# Side-chain swaps in a nanobody against a CPCC domain protein

The target is a cysteine-rich CPCC domain-containing protein from Actinomycetes.

Target sequence: MSDHYPCPCCGHRVLDAMPGSYEICPICFWEDDGIQFRRPASPVGANRVSLIEAQQNYQDFGACDRHGSQYVRPPAADESLDPAWRPIDPTRDSFEDWDSDERAPWPDDRSVLCWWLPTFWRRDHPAS

Starting nanobody, numbered sequentially along the chain: EVQVVESGGGLVQPGGSLRLSCAASGFESTYPVDNMGWYRQAPGNQHERVAIIGEWGNTHYPDSVKGRFTISRDNAKNTGYLQMNSLKSEDTAVYYCAARDRAIGRSQYWGQGTQVTVSS

Structure prediction before any mutation:
């Protein structure tokens, strides 16, 4: 019952699989699209907005975008915010360029894609 | 002129296997497909997604088919596959492939469907 993963947009433990699952978060209406998870600045994918914008939208009005506002609900008591999860911090978290044509393989260990975990493969990327 | 075409359906005994194919064409770029999904619909029911695979090979399955169905894709051919093993009578349905255009957001293109019948 408590083996859920945080939604990349709102951080609540509602997903049944590691991010990249294509599940739709019932709290914020974000679809867990692999393109937009791995490249959070990407404006293209399953969602109308990038993950970075969706995180801000959730803080501002409780949904990943205005369209999603009509489908969201508050988190249930057992859908707590994951204590390890945090929103993307552009001063610490680096991502692949969203418009790059390079297609590095999806890693076997998906935790390396999770910016909120110590396994994140691009943590503390130097500022240019 | 985007086209999605399924093949590989048929009649099979319980416990048997089938491999479905989904060919997508007519998109704008070499690797345009964001994801490919397989859906099924039995008469009188809503369709159910049974597998999805993203551009980089990330997959998801519902509990009803997990461990029995395996989705894969060949990005060079814009073709997806569904390997269905240990088939049960409740897997009988029309199976549809859907492909999402990378550039169009949430829009999906659907095939005509292929019948899978699991019967003694």
């Amino acid at each position: 019952m408590s083996d859920h993963y945080p939604c990349p947009c709102c951080g609540h433990r509602v997903l049944d699989a590691m991010p990249g699952s294509y599940e739709i978060c019932p709290i914020c209406f974000w679809e867990d699209d692999g393109i937009q998870f791995r490249r959070p600045a990407s404006p293209v994918g399953a969602n109308r907005v990038s993950l970075i914008e969706a995180q801000q939208n959730y803080q501002d009005f409780g949904a990943c975008d205005r369209h999603g506002s009509q489908y969201v609900r508050p988190p249930a008591a057992d859908e707590s915010l994951d204590p390890a999860w945090r929103p993307i911090d552009p001063t610490r978290d680096s991502f692949e360029d969203w418009d790059s044509d390079e297609r590095a393989p999806w890693p076997d260990d998906r935790s390396v894609l999770c910016w909120w975990l110590p396994t994140f493969w691009r943590r503390d990327h130097p500022a240019s | 002129e985007v086209q999605v075409v399924e093949s590989g359906g048929g009649l099979v005994q319980p416990g048997g296997s089938l491999r479905l194919s989904c060919a997508a064409s007519g998109f704008e770029s070499t690797y345009p497909v964001d994801n490919m999904g397989w859906y099924r619909q039995a008469p009188g029911n809503q369709h159910e997604r049974v597998a999805i695979i993203g551009e980089w090979g990330n997959t998801h399955y519902p509990d009803s088919v997990k461990g029995r169905f395996t989705i894969s894709r060949d990005n060079a051919k814009n073709t997806g596959y569904l390997q269905m093993n240990s088939l049960k009578s409740e897997d009988t349905a029309v199976y549809y492939c859907a492909a999402r255009d990378r550039a169009i957001g949430r829009s999906q293109y659907w095939g005509q469907g292929t019948q899978v019948t699991v019967s003694s």

Every structure and binding outcome here is a computational prediction, and none comes from an assay.

## Across the three CDRs

Round 1 gives the binder phenylalanine in place of Tyr31 in CDR1 and valine in place of Gly54 in CDR2. It is expected to lose affinity relative to the starting design, which remains the template, meaning the best design so far. One swap removes a hydroxyl and the other adds a branched side chain, but neither design docks reliably enough for contacts to explain the loss.

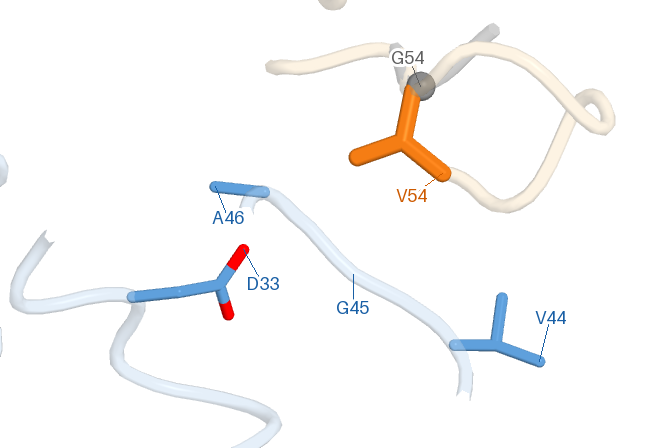
Valine in place of Gly54 near target Asp33 and Val44, with the old binder laid onto the new pose (old side chain gray, new orange, target blue). Each close-up shows one of several predicted models, with close polar atoms joined by dashes; the text follows the consensus of the predictions, so the two can differ.

Round 2 pairs phenylalanine in place of Tyr31 with tyrosine in place of Asn35, both in CDR1, and the modelled complex is likely looser than the template's. Position 35 trades a small amide for a large ring. Crowding is possible, though there is no trustworthy pose to confirm it.

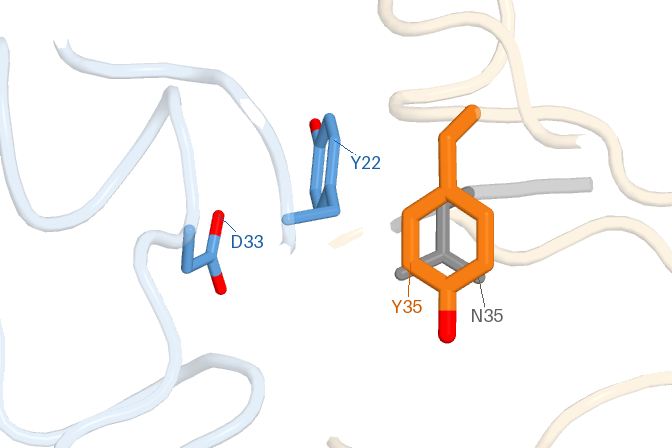
Tyrosine in place of Asn35, with target Tyr22 and Asp33.

In round 3, valine in place of Trp56 in CDR2 and lysine in place of Arg100 in CDR3 are predicted to weaken binding. Valine gives up a broad aromatic surface, while lysine keeps the charge but offers fewer hydrogen-bond donors. With the binder's placement uncertain, either could be responsible.

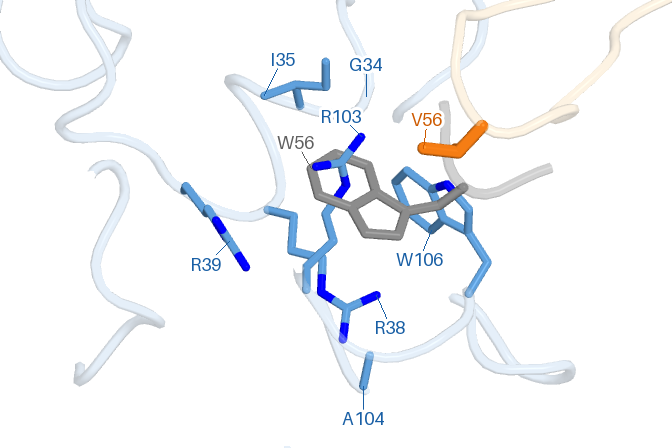
Valine in place of Trp56, with target Ile35, Arg38, Arg103 and Trp106.

Round 4 puts serine in place of Asn58 in CDR2 and valine in place of Arg106 in CDR3, and computed affinity is reduced. A polar side chain gets shorter and a positive charge disappears, but the docking is again too doubtful to supply a cause.

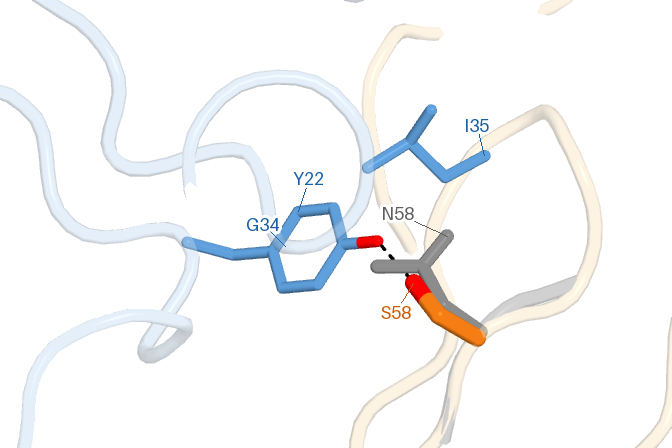
Serine in place of Asn58 near target Tyr22 and Ile35, with the old binder laid onto the new pose.

Round 5 has leucine in place of Gly54 and methionine in place of Asn58, and predicted affinity goes down. Both swaps make CDR2 bulkier and more hydrophobic, without yielding a dependable binding mode to interpret.

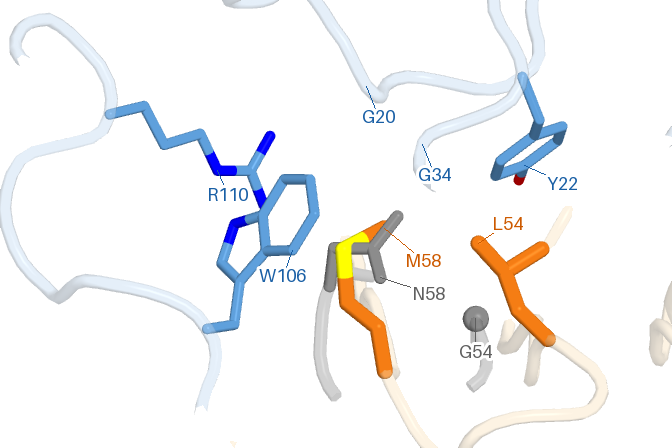
Leucine in place of Gly54 and methionine in place of Asn58, with target Gly20, Tyr22 and Trp106.

With tryptophan in place of Tyr31 and tyrosine in place of Gln108 in round 6, modelled affinity rises. The binder now takes a credible pose, in which its Trp31 rests against target Arg103 and its Tyr108, in CDR3, grazes target Glu31. An indole offers a broad face to an arginine side chain, so Trp31 may be helping, but the swaps are not tested separately. Both enter the template.

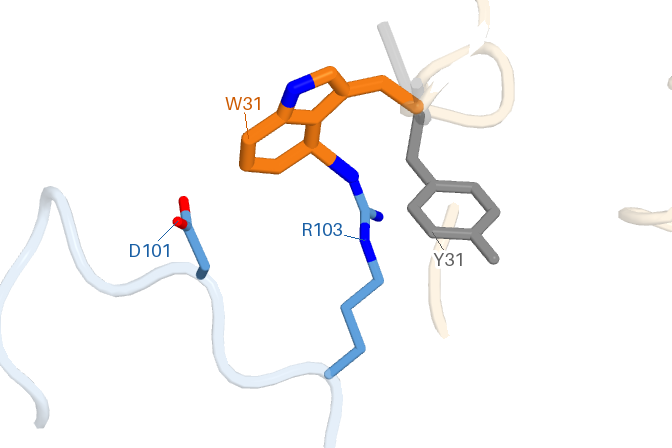
Tryptophan in place of Tyr31, with target Asp101 and Arg103.

## Around target Tyr22, Arg48 and Trp106

After round 7 puts histidine in place of Gly54 and lysine in place of Arg106, the binder is expected to show a large loss in affinity. In the template, Gly54 just brushes target Tyr22, and binder Arg106 lies along target Ala46, Asn47 and Arg48 despite the nearby like charge. The variant has no reliable pose. Histidine may need more room than is available, or lysine may be a poor substitute for arginine's flat guanidinium group.

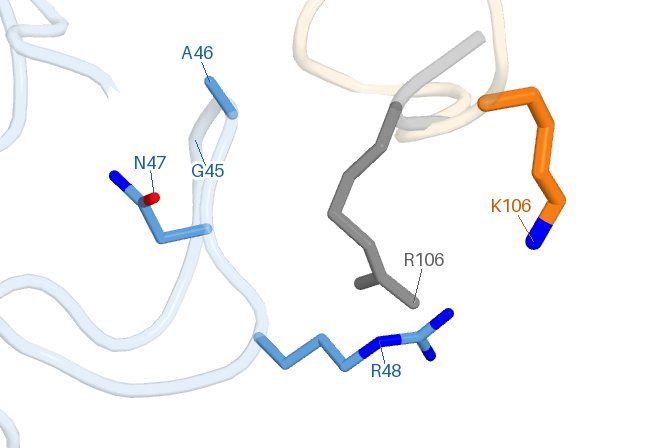
Lysine in place of Arg106, laid onto the template's pose beside target Ala46, Asn47 and Arg48.

Round 8 brings serine in place of Asn35 and phenylalanine in place of Trp56, and the computed complex is likely tighter. Serine keeps asparagine's contact with target Tyr22. Like the tryptophan, Phe56 nestles among target Ile35, Arg38, Arg103 and Trp106, but it exchanges target Gly34 for Arg39. A hydrogen bond to the backbone of target Ala104 gives way to a backbone-to-backbone bond with target Trp106. The smaller ring may let the loop sit more comfortably, though serine could share the credit. Both swaps carry forward.

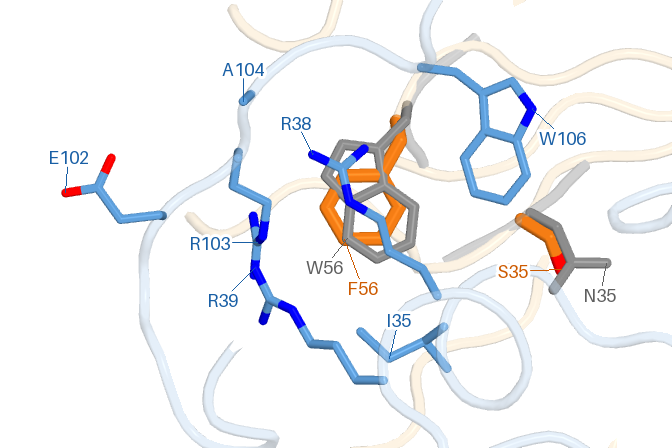
Phenylalanine in place of Trp56 and serine in place of Asn35, with target Ile35, Arg38, Arg39, Arg103 and Trp106.

In round 9, threonine in place of Ser35 and arginine in place of Phe56 are predicted to weaken binding sharply. The binder no longer docks convincingly. Arginine would bring positive charge to a site lined by target Arg38, Arg39 and Arg103, so repulsion is a reasonable guess. Threonine's extra methyl beside target Tyr22 could also contribute.

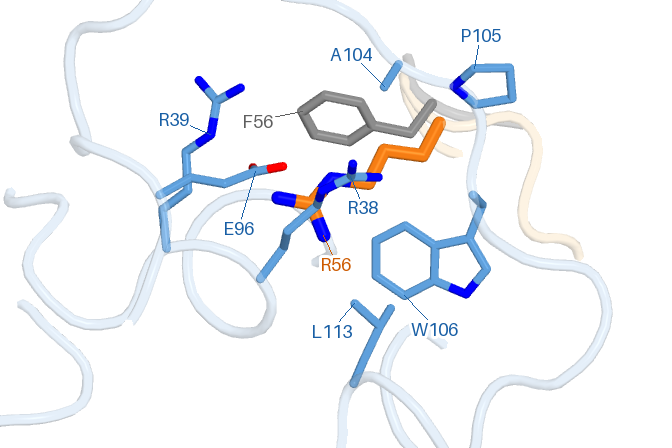
Arginine in place of Phe56, laid onto the template's pose near target Arg38, Arg39 and Trp106.

## CDR2 and its surroundings

Round 10 puts aspartate in place of Pro32 and glutamine in place of His60, and predicted affinity is greatly reduced. In the template, CDR2's His60 hydrogen-bonds to target Asp16 and leans on target Ser21 and Glu23. Flexible glutamine may not reproduce that ring's fit, although the variant's pose is too uncertain to tell. Binder Pro32 makes no lasting contact, but it could help hold CDR1 in shape.

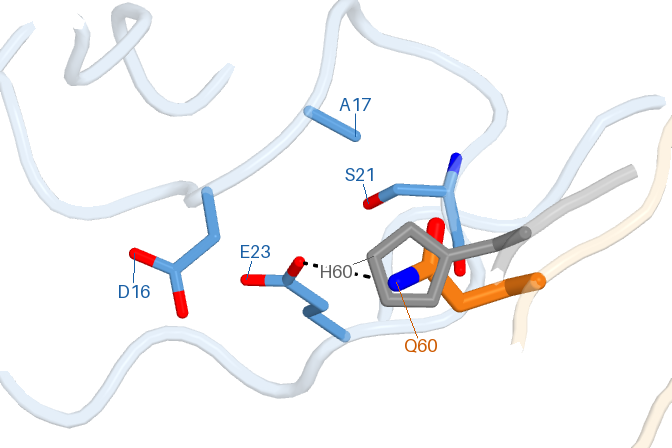
Glutamine in place of His60, with target Asp16, Ser21 and Glu23.

Round 11 has tryptophan in place of Gly57 and glutamine in place of Thr59, and predicted affinity goes up. Gly57 only skims target Trp106, and the new indole makes similarly light contact with target Arg103 and Pro105. Thr59 has a backbone hydrogen bond to target Arg110, whereas glutamine finds no consistent partner. These contacts do not explain the gain, but both swaps join the template.

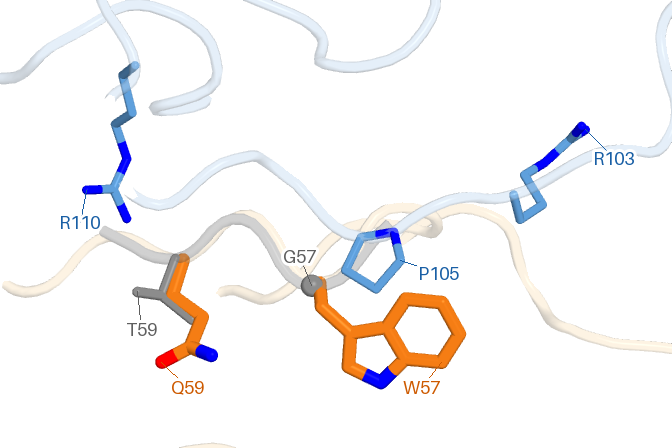
Tryptophan in place of Gly57 and glutamine in place of Thr59, with target Arg103, Pro105 and Arg110.

With tryptophan in place of Gly54 and valine in place of Glu55 in round 12, modelled affinity falls steeply. The template's Glu55 sits against target Ile35 and Arg103, forming a salt bridge with the arginine that valine cannot make. Tryptophan also adds considerable bulk near target Tyr22. Either change could explain why the variant finds no settled pose.

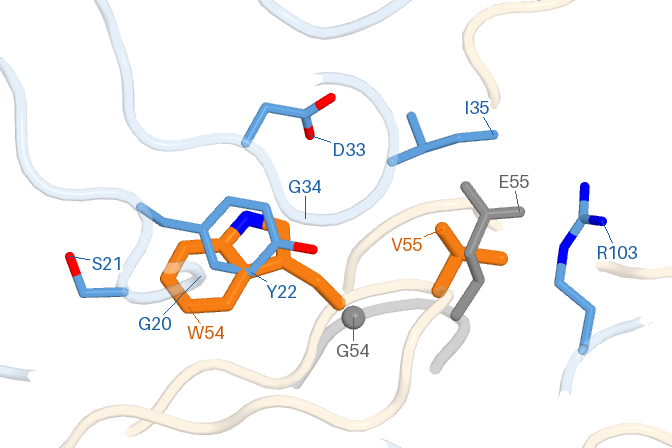
Tryptophan in place of Gly54 and valine in place of Glu55, laid onto the template's pose near target Tyr22, Ile35 and Arg103.

After round 13 puts tyrosine in place of both Phe56 and His60, the binder is expected to lose much of its affinity. Its placement becomes unreliable too. The added hydroxyl at 56 may fit poorly among target Ile35, Trp106 and the neighboring arginines, or the longer ring at 60 may disrupt the hydrogen bonds that the template's histidine now makes to target Asp16 and Glu23.

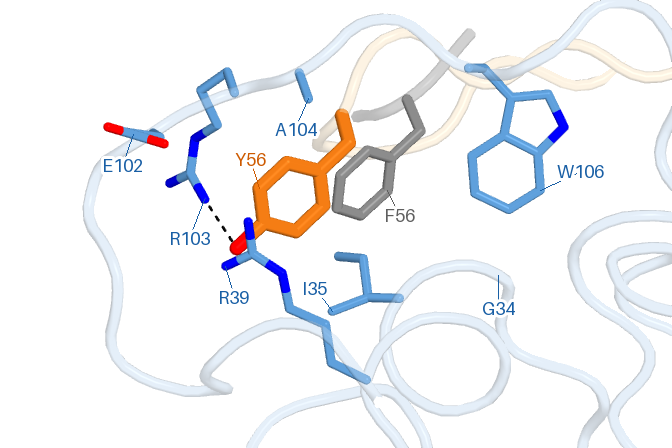
Tyrosine in place of Phe56, with target Ile35, Arg39, Arg103 and Trp106.

Round 14 combines glutamine in place of His60 with glutamate in place of Arg106, and the modelled complex is likely far looser. On charge alone, glutamate should suit nearby target Arg48, yet no clear pose emerges. Losing arginine's packing along that target loop may outweigh any attraction. However, the glutamine also features in round 10's loss, so the charge reversal cannot be judged alone.

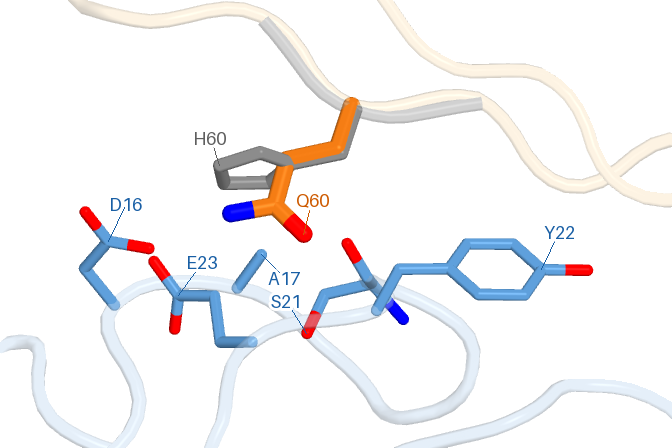
Glutamine in place of His60, laid onto the template's pose beside target Asp16, Ser21 and Glu23.

## Facing target Tyr22, Ile35 and Arg103

In round 15, serine in place of Thr30 and asparagine in place of Gly54 are predicted to weaken binding greatly. Position 30, in CDR1, has no persistent target contact before or after. Asn54 gains a hydrogen bond to target Tyr22 and contact with target Ile35, but the binder shifts. Its Ser35 and Asn58 lose their packing and hydrogen bond, respectively, with target Tyr22, and its Arg102 leaves target Val44. The local gain appears to cost more elsewhere, so check the whole interface before trusting a new hydrogen bond.

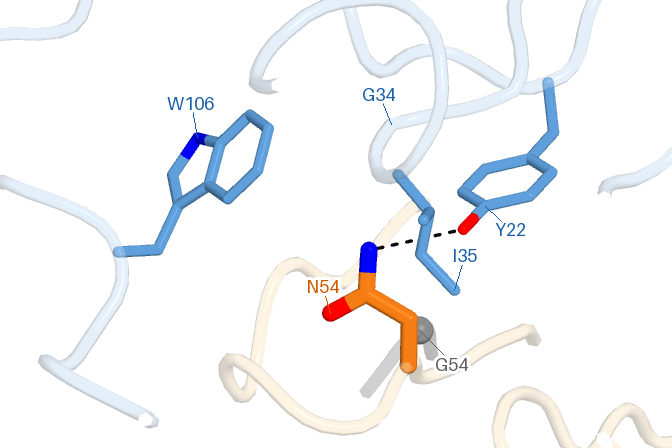
Asparagine in place of Gly54, with target Tyr22, Gly34 and Ile35.

Round 16 puts tyrosine in place of Trp57 and leucine in place of Asn58, and computed affinity is much reduced. The template's Asn58 hydrogen-bonds to target Tyr22 and the backbone of target Gly20 while resting against target Trp106. Leucine is similar in size, but its side chain cannot form hydrogen bonds. That seems a likelier cause than altering Trp57's glancing contacts, though the variant cannot be placed with confidence.

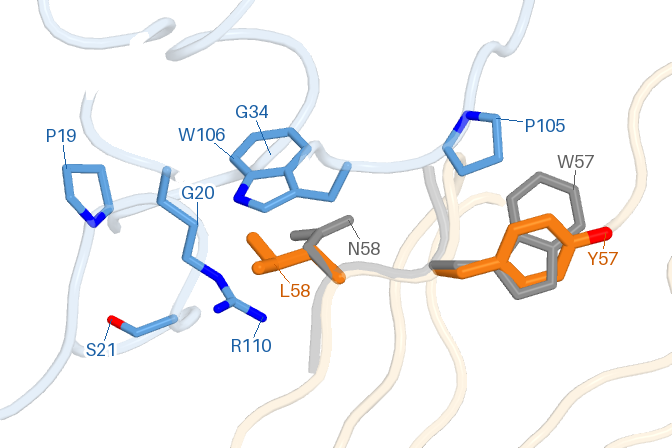
Tyrosine in place of Trp57 and leucine in place of Asn58, laid onto the template's pose near target Gly20, Pro105 and Trp106.

Round 17 has aspartate in place of Glu55 and valine in place of Phe56, and predicted affinity goes down a long way. The docking becomes ambiguous. Aspartate keeps the charge but may fall short of target Arg103, while valine probably cannot cover the surface between target Ile35 and Trp106 as a ring does.

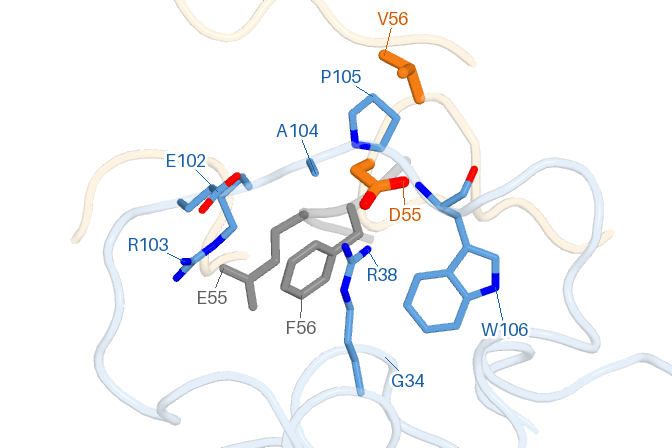
Aspartate in place of Glu55 and valine in place of Phe56, laid onto the template's pose near target Arg38, Arg103 and Trp106.

With aspartate in place of Glu55 and glutamate in place of Arg106 in round 18, modelled affinity falls heavily. No dependable pose remains, even with binder Phe56 intact. The shorter acid may strain the salt bridge to target Arg103, and glutamate may forfeit the packing along target Ala46, Asn47 and Arg48.

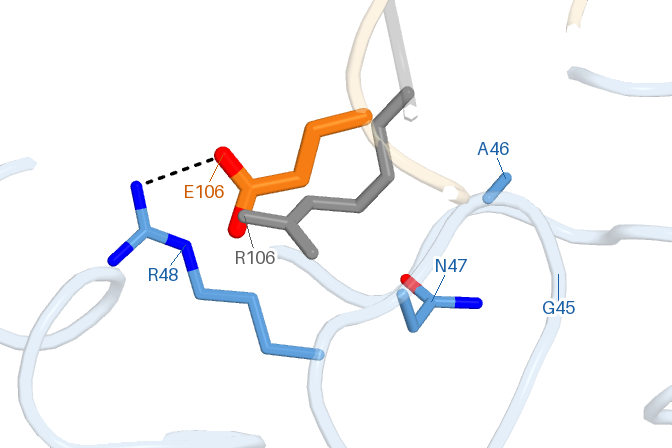
Glutamate in place of Arg106, with target Ala46, Asn47 and Arg48.

## The whole interface

The best design overall is the template from round 11, which differs from the start by Trp31, Ser35, Phe56, Trp57, Gln59 and Tyr108. It is predicted to bind far better than the start, with moderate confidence in the modelled interface.

Final sequence: EVQVVESGGGLVQPGGSLRLSCAASGFESTWPVDSMGWYRQAPGNQHERVAIIGEFWNQHYPDSVKGRFTISRDNAKNTGYLQMNSLKSEDTAVYYCAARDRAIGRSYYWGQGTQVTVSS

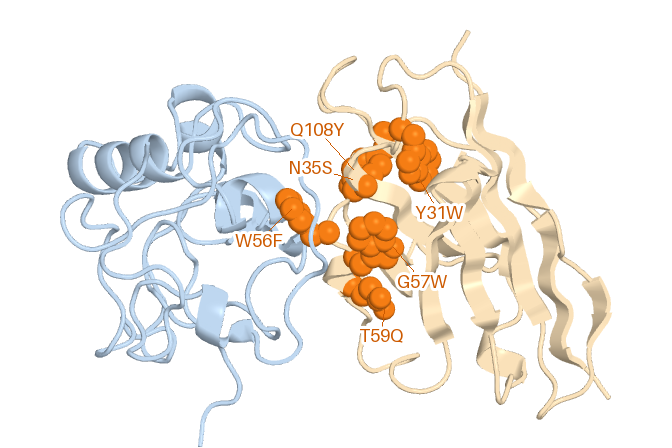
The final complex, with the target pale blue, the binder pale orange and side chains that differ from the start as orange spheres.

Because every round changes two residues, preferences at single positions are inferences. The predictions favor an interface centered on CDR2: a long acidic side chain at 55 for target Arg103, phenylalanine at 56 between target Ile35 and Trp106, a hydrogen-bonding amide at 58, and histidine at 60 for target Asp16 and Glu23. They also favor glycine at 54, next to where binder Ser35, Ile52 and framework Arg49 gather around target Tyr22.

In CDR3, the favored design keeps its arginines. Arg100 forms salt bridges with target Glu31 and Asp33, Arg102 covers target Val44 and Gly45, and Arg106 follows the target loop from Ala46 to Arg48.

The predictions argue against adding a side chain at binder position 54, shortening or removing the acid at 55, putting a small, positive or hydroxyl-bearing residue at 56, making 58 hydrophobic, or replacing His60. They also give no support for changing binder Arg106 simply because a like charge sits nearby.